Side-chain swaps in a minibinder for a LuxR-family regulator

The target is a two-component transcriptional regulator of the LuxR family, from Burkholderiales.

Target sequence: MLRALQNHPTGNGIVPDAEPSPLSARETEILHLLAKGMSFNEIGEILTISPHTVTAHIKKIYRKLQVHSRGEAVYEASQMGLLHN

Starting binder sequence: SSPAARKAVAKAKAKLAALTPEERKIEDVIKPLAKEVVKEAGGRIDKDDAQMKVLDRLEDKYGDKYKGNASVVNTIAESWAILVLQ

All structures and effects described here are computed predictions, not measurements.

1. After D48E, in helix 3, is the binder predicted to hold the target more or less avidly? Much less avidly, so the starting design remains the reference, the best so far. Binder Asp48 touches target Ser39 and Phe40, hydrogen-bonds to the Phe40 backbone and forms a salt bridge with Arg70. Glutamate still touches Phe40 and Arg70, but loses both polar links as the binder shifts. The extra carbon probably puts the carboxylate out of position.

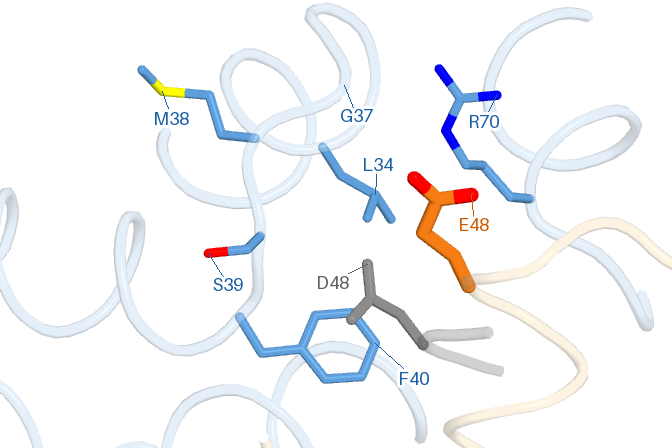
D48E beside target Ser39, Phe40 and Arg70, with the old side chain gray, the new one orange and target residues blue. The close-ups each come from a single predicted structure, whose polar contacts are dashed; the discussion ignores those that don't recur across predictions.

2. Is D49Y, one step along helix 3, positive, negative or null for predicted affinity? Null, most likely, and the reference stands. Binder Asp49 touches target Ser69 and hydrogen-bonds to Tyr62 and the Arg70 backbone. Tyrosine instead lies against Tyr62 and His68 in a shifted pose, while binder Asp46 takes over the backbone bond. That substitute and the ring's broad surface may offset the losses.

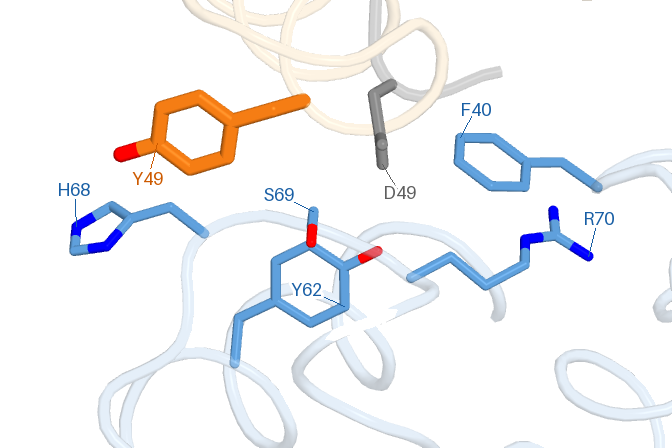
D49Y with target Tyr62, His68, Ser69 and Arg70.

3. Relative to the reference, would the loop swap G68P be expected to raise or lower binding? Raise it, and this variant becomes the reference. Neither glycine nor proline makes lasting contact with the target. Elsewhere, binder Asp46 gains a salt bridge with target Arg70 and binder Lys53 bonds to the target His68 backbone, while helix 4 loses contacts with target Pro51 and Asn41. Proline restricts the backbone, so it may act indirectly by stiffening the loop before helix 4.

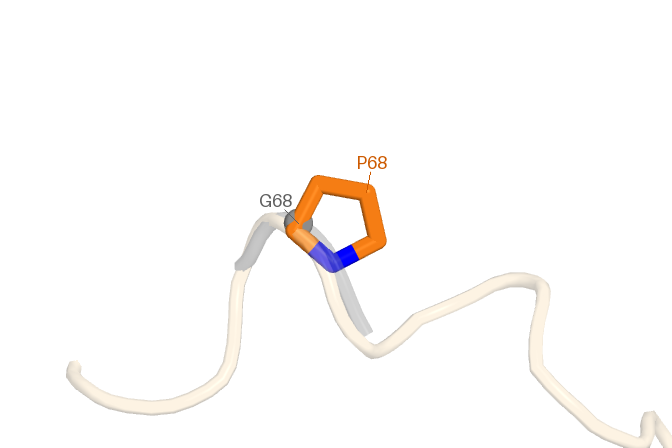
G68P, with the old binder laid onto the new pose and no target residue near enough to draw.

4. Does M52I, in helix 3, weaken or strengthen the binder's predicted grip? It strengthens it, and joins G68P in the reference. Both side chains sit among target Phe40, Thr55, Ile58, Lys59 and Tyr62. The branched, less flexible isoleucine may fit this largely nonpolar patch more snugly. Binder Leu55, Glu59 and Ala70 gain contacts with target Thr55, Lys59 and His52, respectively, although binder Asp46 loses its salt bridge and Asp49 its bond to target Tyr62.

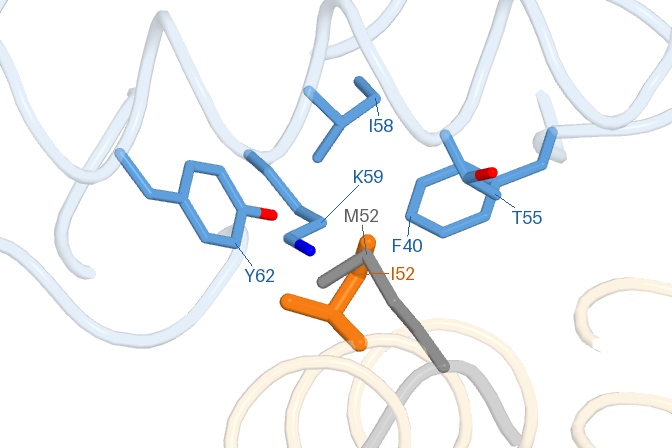
M52I among target Phe40, Thr55, Ile58, Lys59 and Tyr62.

5. In the model, does D48L tighten or loosen the complex? It loosens it greatly and is dropped. Leucine touches target Phe40 and Arg70, but cannot reproduce aspartate's backbone hydrogen bond or salt bridge. The pose shifts, and binder Lys53 and Glu59 lose their polar links too. A nonpolar group of this size apparently offers too little in return.

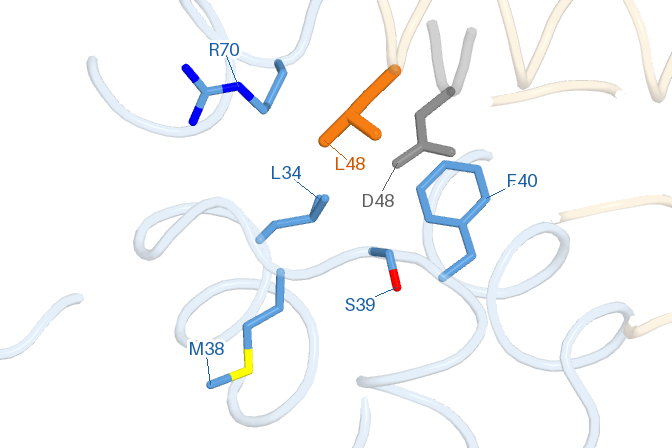
D48L near target Leu34, Phe40 and Arg70.

6. Is E78W, in helix 4, predicted to be a gain-of-affinity swap? No, it reduces affinity sharply, and glutamate stays. In the reference, binder Glu78 once again hydrogen-bonds to target Asn41, which tryptophan only grazes. Binder Lys53 also loses its bond to the target His68 backbone. The bulky ring seems to give up a polar partner without finding a surface to cover.

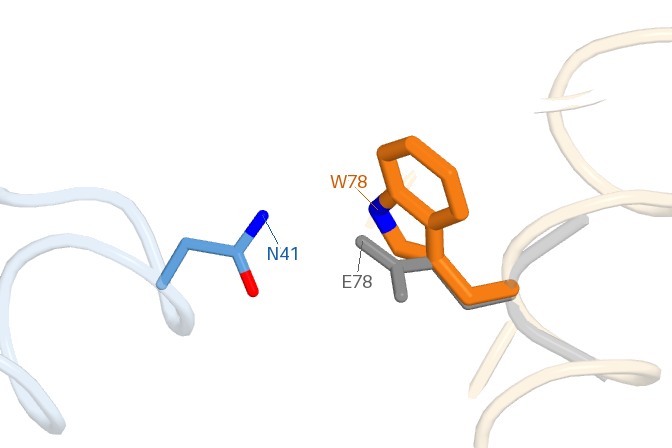
E78W beside target Asn41.

7. After D48F, is the binder expected to bind more or less avidly? Apparently neither, so aspartate is retained. Phenylalanine gives up the backbone bond to target Phe40 and the salt bridge with Arg70, but touches both residues and reaches Leu34 and Gly37 in a shifted pose. This wider nonpolar contact, which neither glutamate nor leucine achieves, may repay the loss.

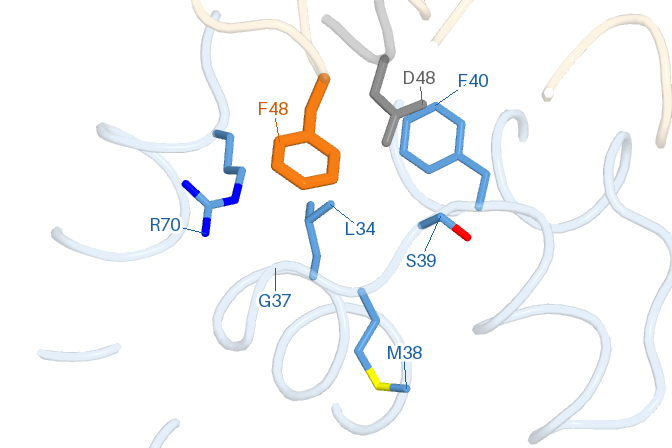
D48F with target Leu34, Gly37, Phe40 and Arg70.

8. Would D49S rate as positive, negative or null for computed affinity? Strongly negative, and it is discarded. In this reference, binder Asp49 touches target Ser69 and bonds to the Arg70 backbone. Serine bonds to the His68 backbone instead, the pose shifts, and binder Asp48 and Lys53 lose their own backbone bonds. Serine probably lacks both the charge to hold aspartate's place and the surface to compensate as tyrosine may.

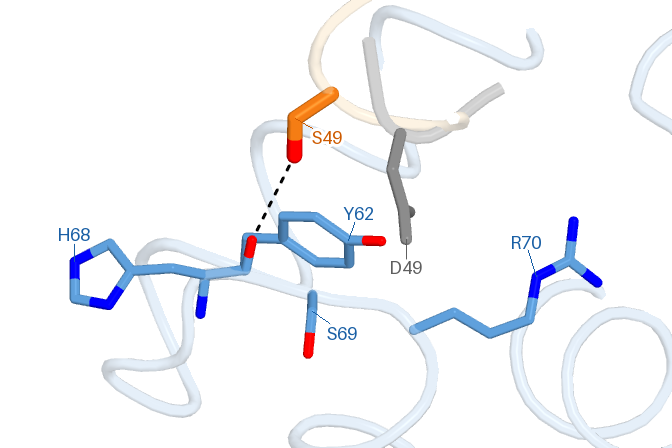
D49S near target His68, Ser69 and Arg70.

9. Would E59I, farther along helix 3, be expected to raise or lower binding? Lower it greatly, leaving the reference as it is. Binder Glu59 forms a salt bridge with target Lys59, which isoleucine cannot do. Losing that pair is a plausible cause, but the model cannot place this variant reliably, so its contacts are unknown.

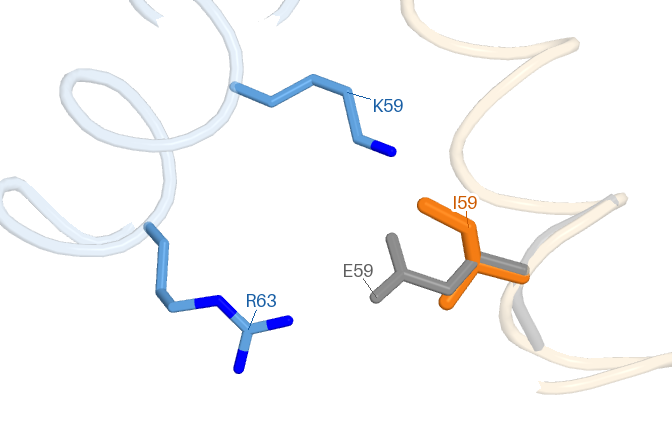
E59I near target Lys59 and Arg63, with the variant laid onto the earlier design's pose.

10. Does K53P, within helix 3, weaken or strengthen the modelled grip? It weakens it severely and is not kept. Binder Lys53 bonds to the target His68 backbone, whereas proline makes no lasting contact. The binder shifts, and its Asp48 comes away from target Phe40. Proline cannot donate the backbone hydrogen bond a helix needs, so it probably distorts this contact helix as well as removing the lysine.

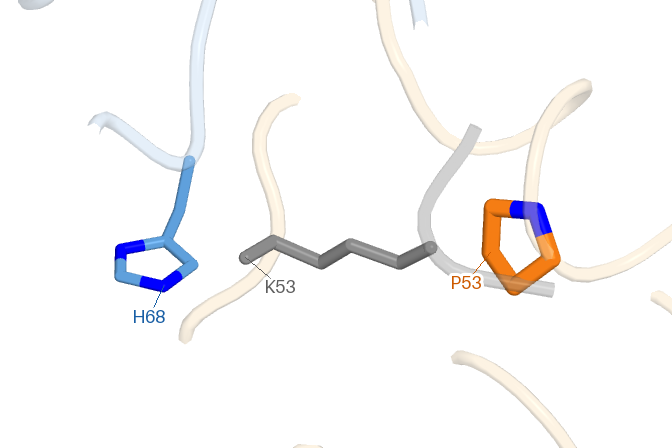
K53P near target His68.

11. In the model, does D49N tighten or loosen the complex? It loosens it considerably, so Asp49 stays. Asparagine touches target Tyr62 and, like serine, trades the Arg70 backbone bond for one to His68. The pose shifts, binder Asp48 and Lys53 lose their backbone bonds, and binder Lys47 comes close to the like-charged target Arg70. Since asparagine is about aspartate's size, the carboxylate itself appears to matter when this side chain is small.

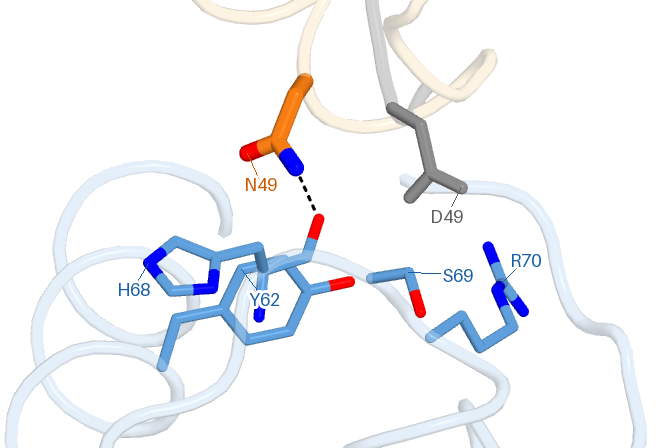
D49N with target Tyr62, His68, Ser69 and Arg70.

12. Does Q51M, in helix 3, bring a predicted gain of affinity? No, it reduces affinity and is set aside. Binder Gln51 only brushes target Phe40 and Thr55. Methionine rests more fully against Thr55, but binder Asn74 loses its packing with that same residue. The new contact may simply displace a more useful one.

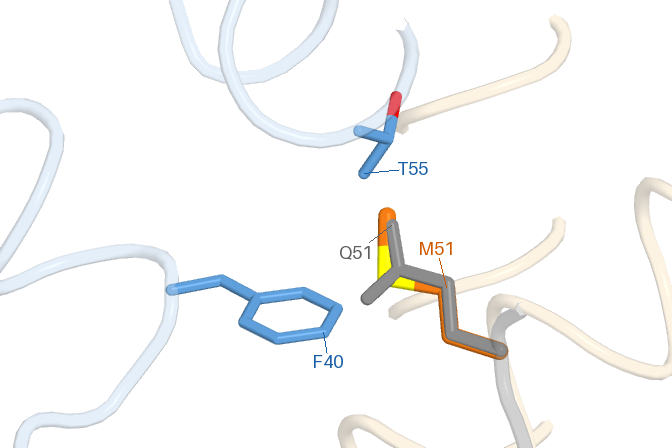
Q51M beside target Phe40 and Thr55.

13. With I52L, does the binder hold the target more or less avidly in the model? Less avidly, so isoleucine stays. Leucine meets the same target residues, Phe40, Thr55, Ile58, Lys59 and Tyr62, while binder Asn74 loses its packing with target Thr55. The contacts alone explain little. As isoleucine outdoes both leucine and methionine, branching next to the backbone may be what suits this patch.

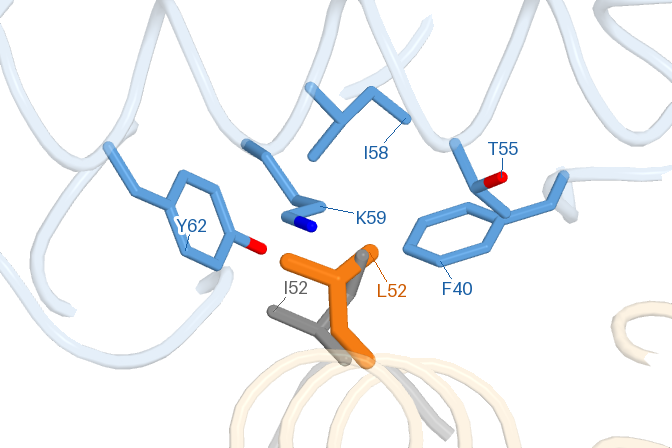
I52L among target Phe40, Thr55, Ile58, Lys59 and Tyr62.

14. Is Q51T positive, negative or null for predicted affinity? Null, most likely, and the reference is unchanged. Threonine only skims target Thr55 and no longer brushes Phe40. Binder Asp49 regains its bond to target Tyr62, with no evident benefit. Unlike methionine, this small polar residue leaves binder Asn74 undisturbed, which may be why it is tolerated.

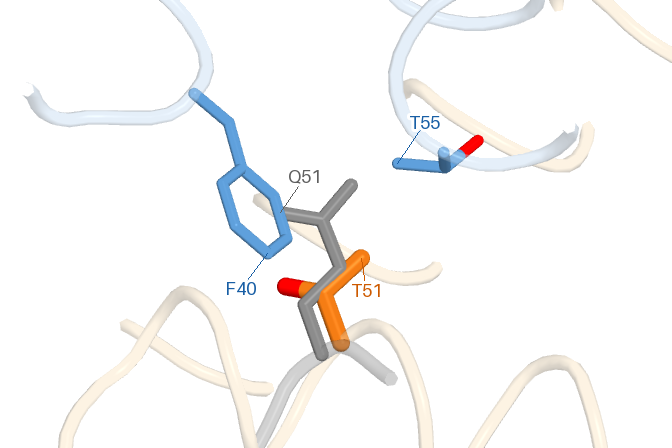
Q51T beside target Phe40 and Thr55.

15. Should N74W, in helix 4, be expected to raise or lower binding? Lower it greatly, so it is not carried forward. Binder Asn74 rests against target His52 and Thr55 and hydrogen-bonds to Thr55. Tryptophan keeps a bond to Thr55 and touches Pro51 and His52, but neither it nor binder Leu55 now packs with target Thr55. The ring may be too large for close seating, and new salt bridges from binder Asp46 and Asp56 do not make up the difference.

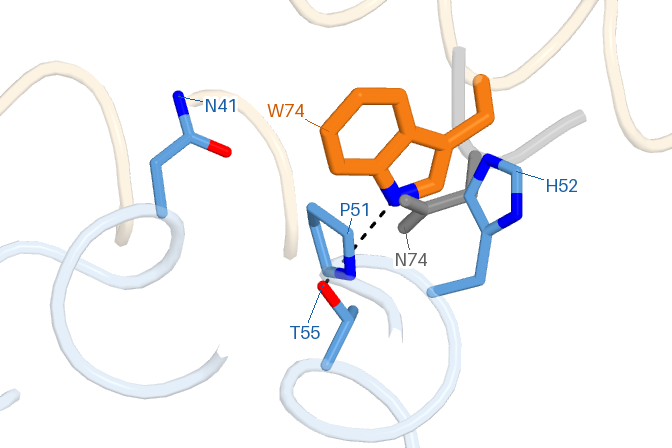
N74W with target Asn41, Pro51, His52 and Thr55.

16. Does E59Q weaken or strengthen the predicted grip? It weakens it greatly, and glutamate is retained. Glutamine has nearly the same shape but no charge. The salt bridge with target Lys59 disappears, no steady contact replaces it, and no other contact is lost. This points to the negative charge as the important feature.

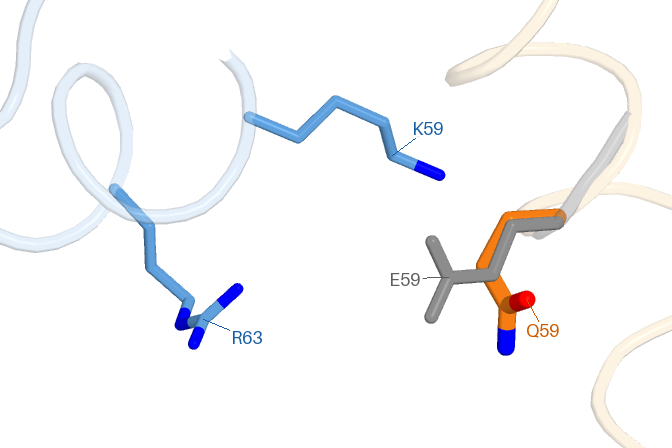
E59Q near target Lys59 and Arg63.

17. Does E59G tighten or loosen the modelled complex? It loosens it markedly and is dropped. Glycine has no side chain to reach target Lys59, and the other contacts hold. It may also destabilize the helix, but the missing salt bridge is the explanation it shares with isoleucine and glutamine.

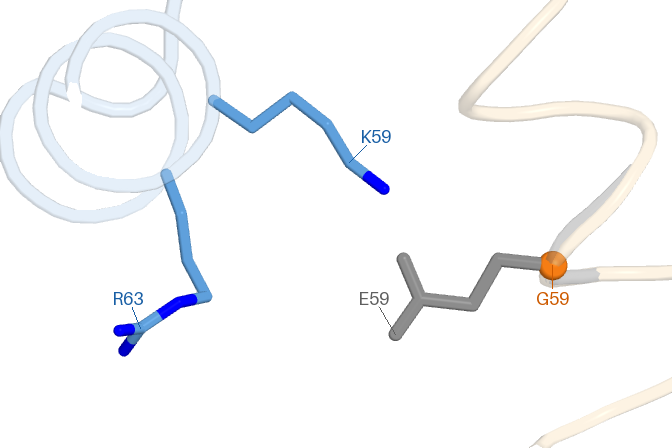
E59G near target Lys59 and Arg63.

18. Is L55E, in helix 3, a gain-of-affinity swap in the model? No, it reduces affinity sharply, and leucine stays. Binder Leu55 lies against target Thr55 and Lys59. Glutamate adds a salt bridge with that lysine, but both it and binder Asn74 lose their packing with Thr55. Nonpolar cover here seems worth more than a second acid for a lysine that already has a partner.

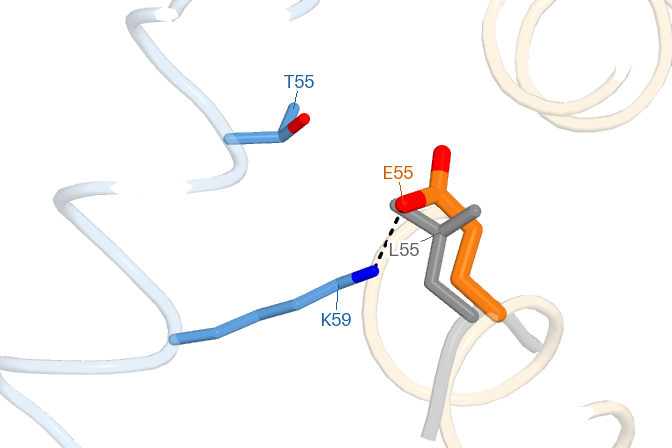
L55E beside target Thr55 and Lys59.

The best design overall carries G68P and M52I. It is predicted to bind far better than the starting design, and its interface is modelled with confidence.

Final binder sequence: SSPAARKAVAKAKAKLAALTPEERKIEDVIKPLAKEVVKEAGGRIDKDDAQIKVLDRLEDKYGDKYKPNASVVNTIAESWAILVLQ

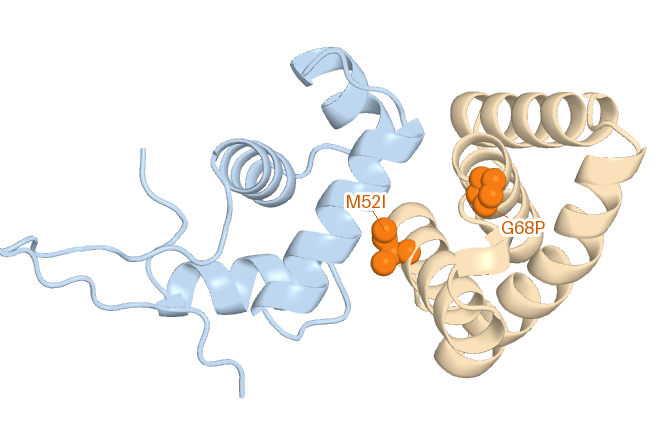
The whole final complex, with the target pale blue, the binder pale orange and the side chains changed by G68P and M52I as orange spheres.

The predictions favor a close-fitting nonpolar center on helix 3: binder Ile52 among target Phe40, Thr55, Ile58, Lys59 and Tyr62, with binder Leu55 covering target Thr55 and Lys59. At one end, binder Asp48 engages the target's Phe40 backbone and Arg70, while binder Asp49 and Lys53 bond to the target backbone at Arg70 and His68. At the other, binder Glu59 supplies a negative charge for target Lys59. Aromatic rings at binder positions 48 and 49 are tolerated without improving on aspartate.

On helix 4, the predictions favor binder Ala70 against target His52, the compact Asn74 at target His52 and Thr55, and Glu78 bonded to target Asn41. Proline helps at binder loop position 68, away from the target.

The models argue against proline at binder position 53, tryptophan at 74 or 78, an acid at 55, methionine at 51 and loss of the acid at 59. Even the conservative swaps D48E, D49N and I52L lower predicted binding, which suggests that this target asks for precise length, charge and shape.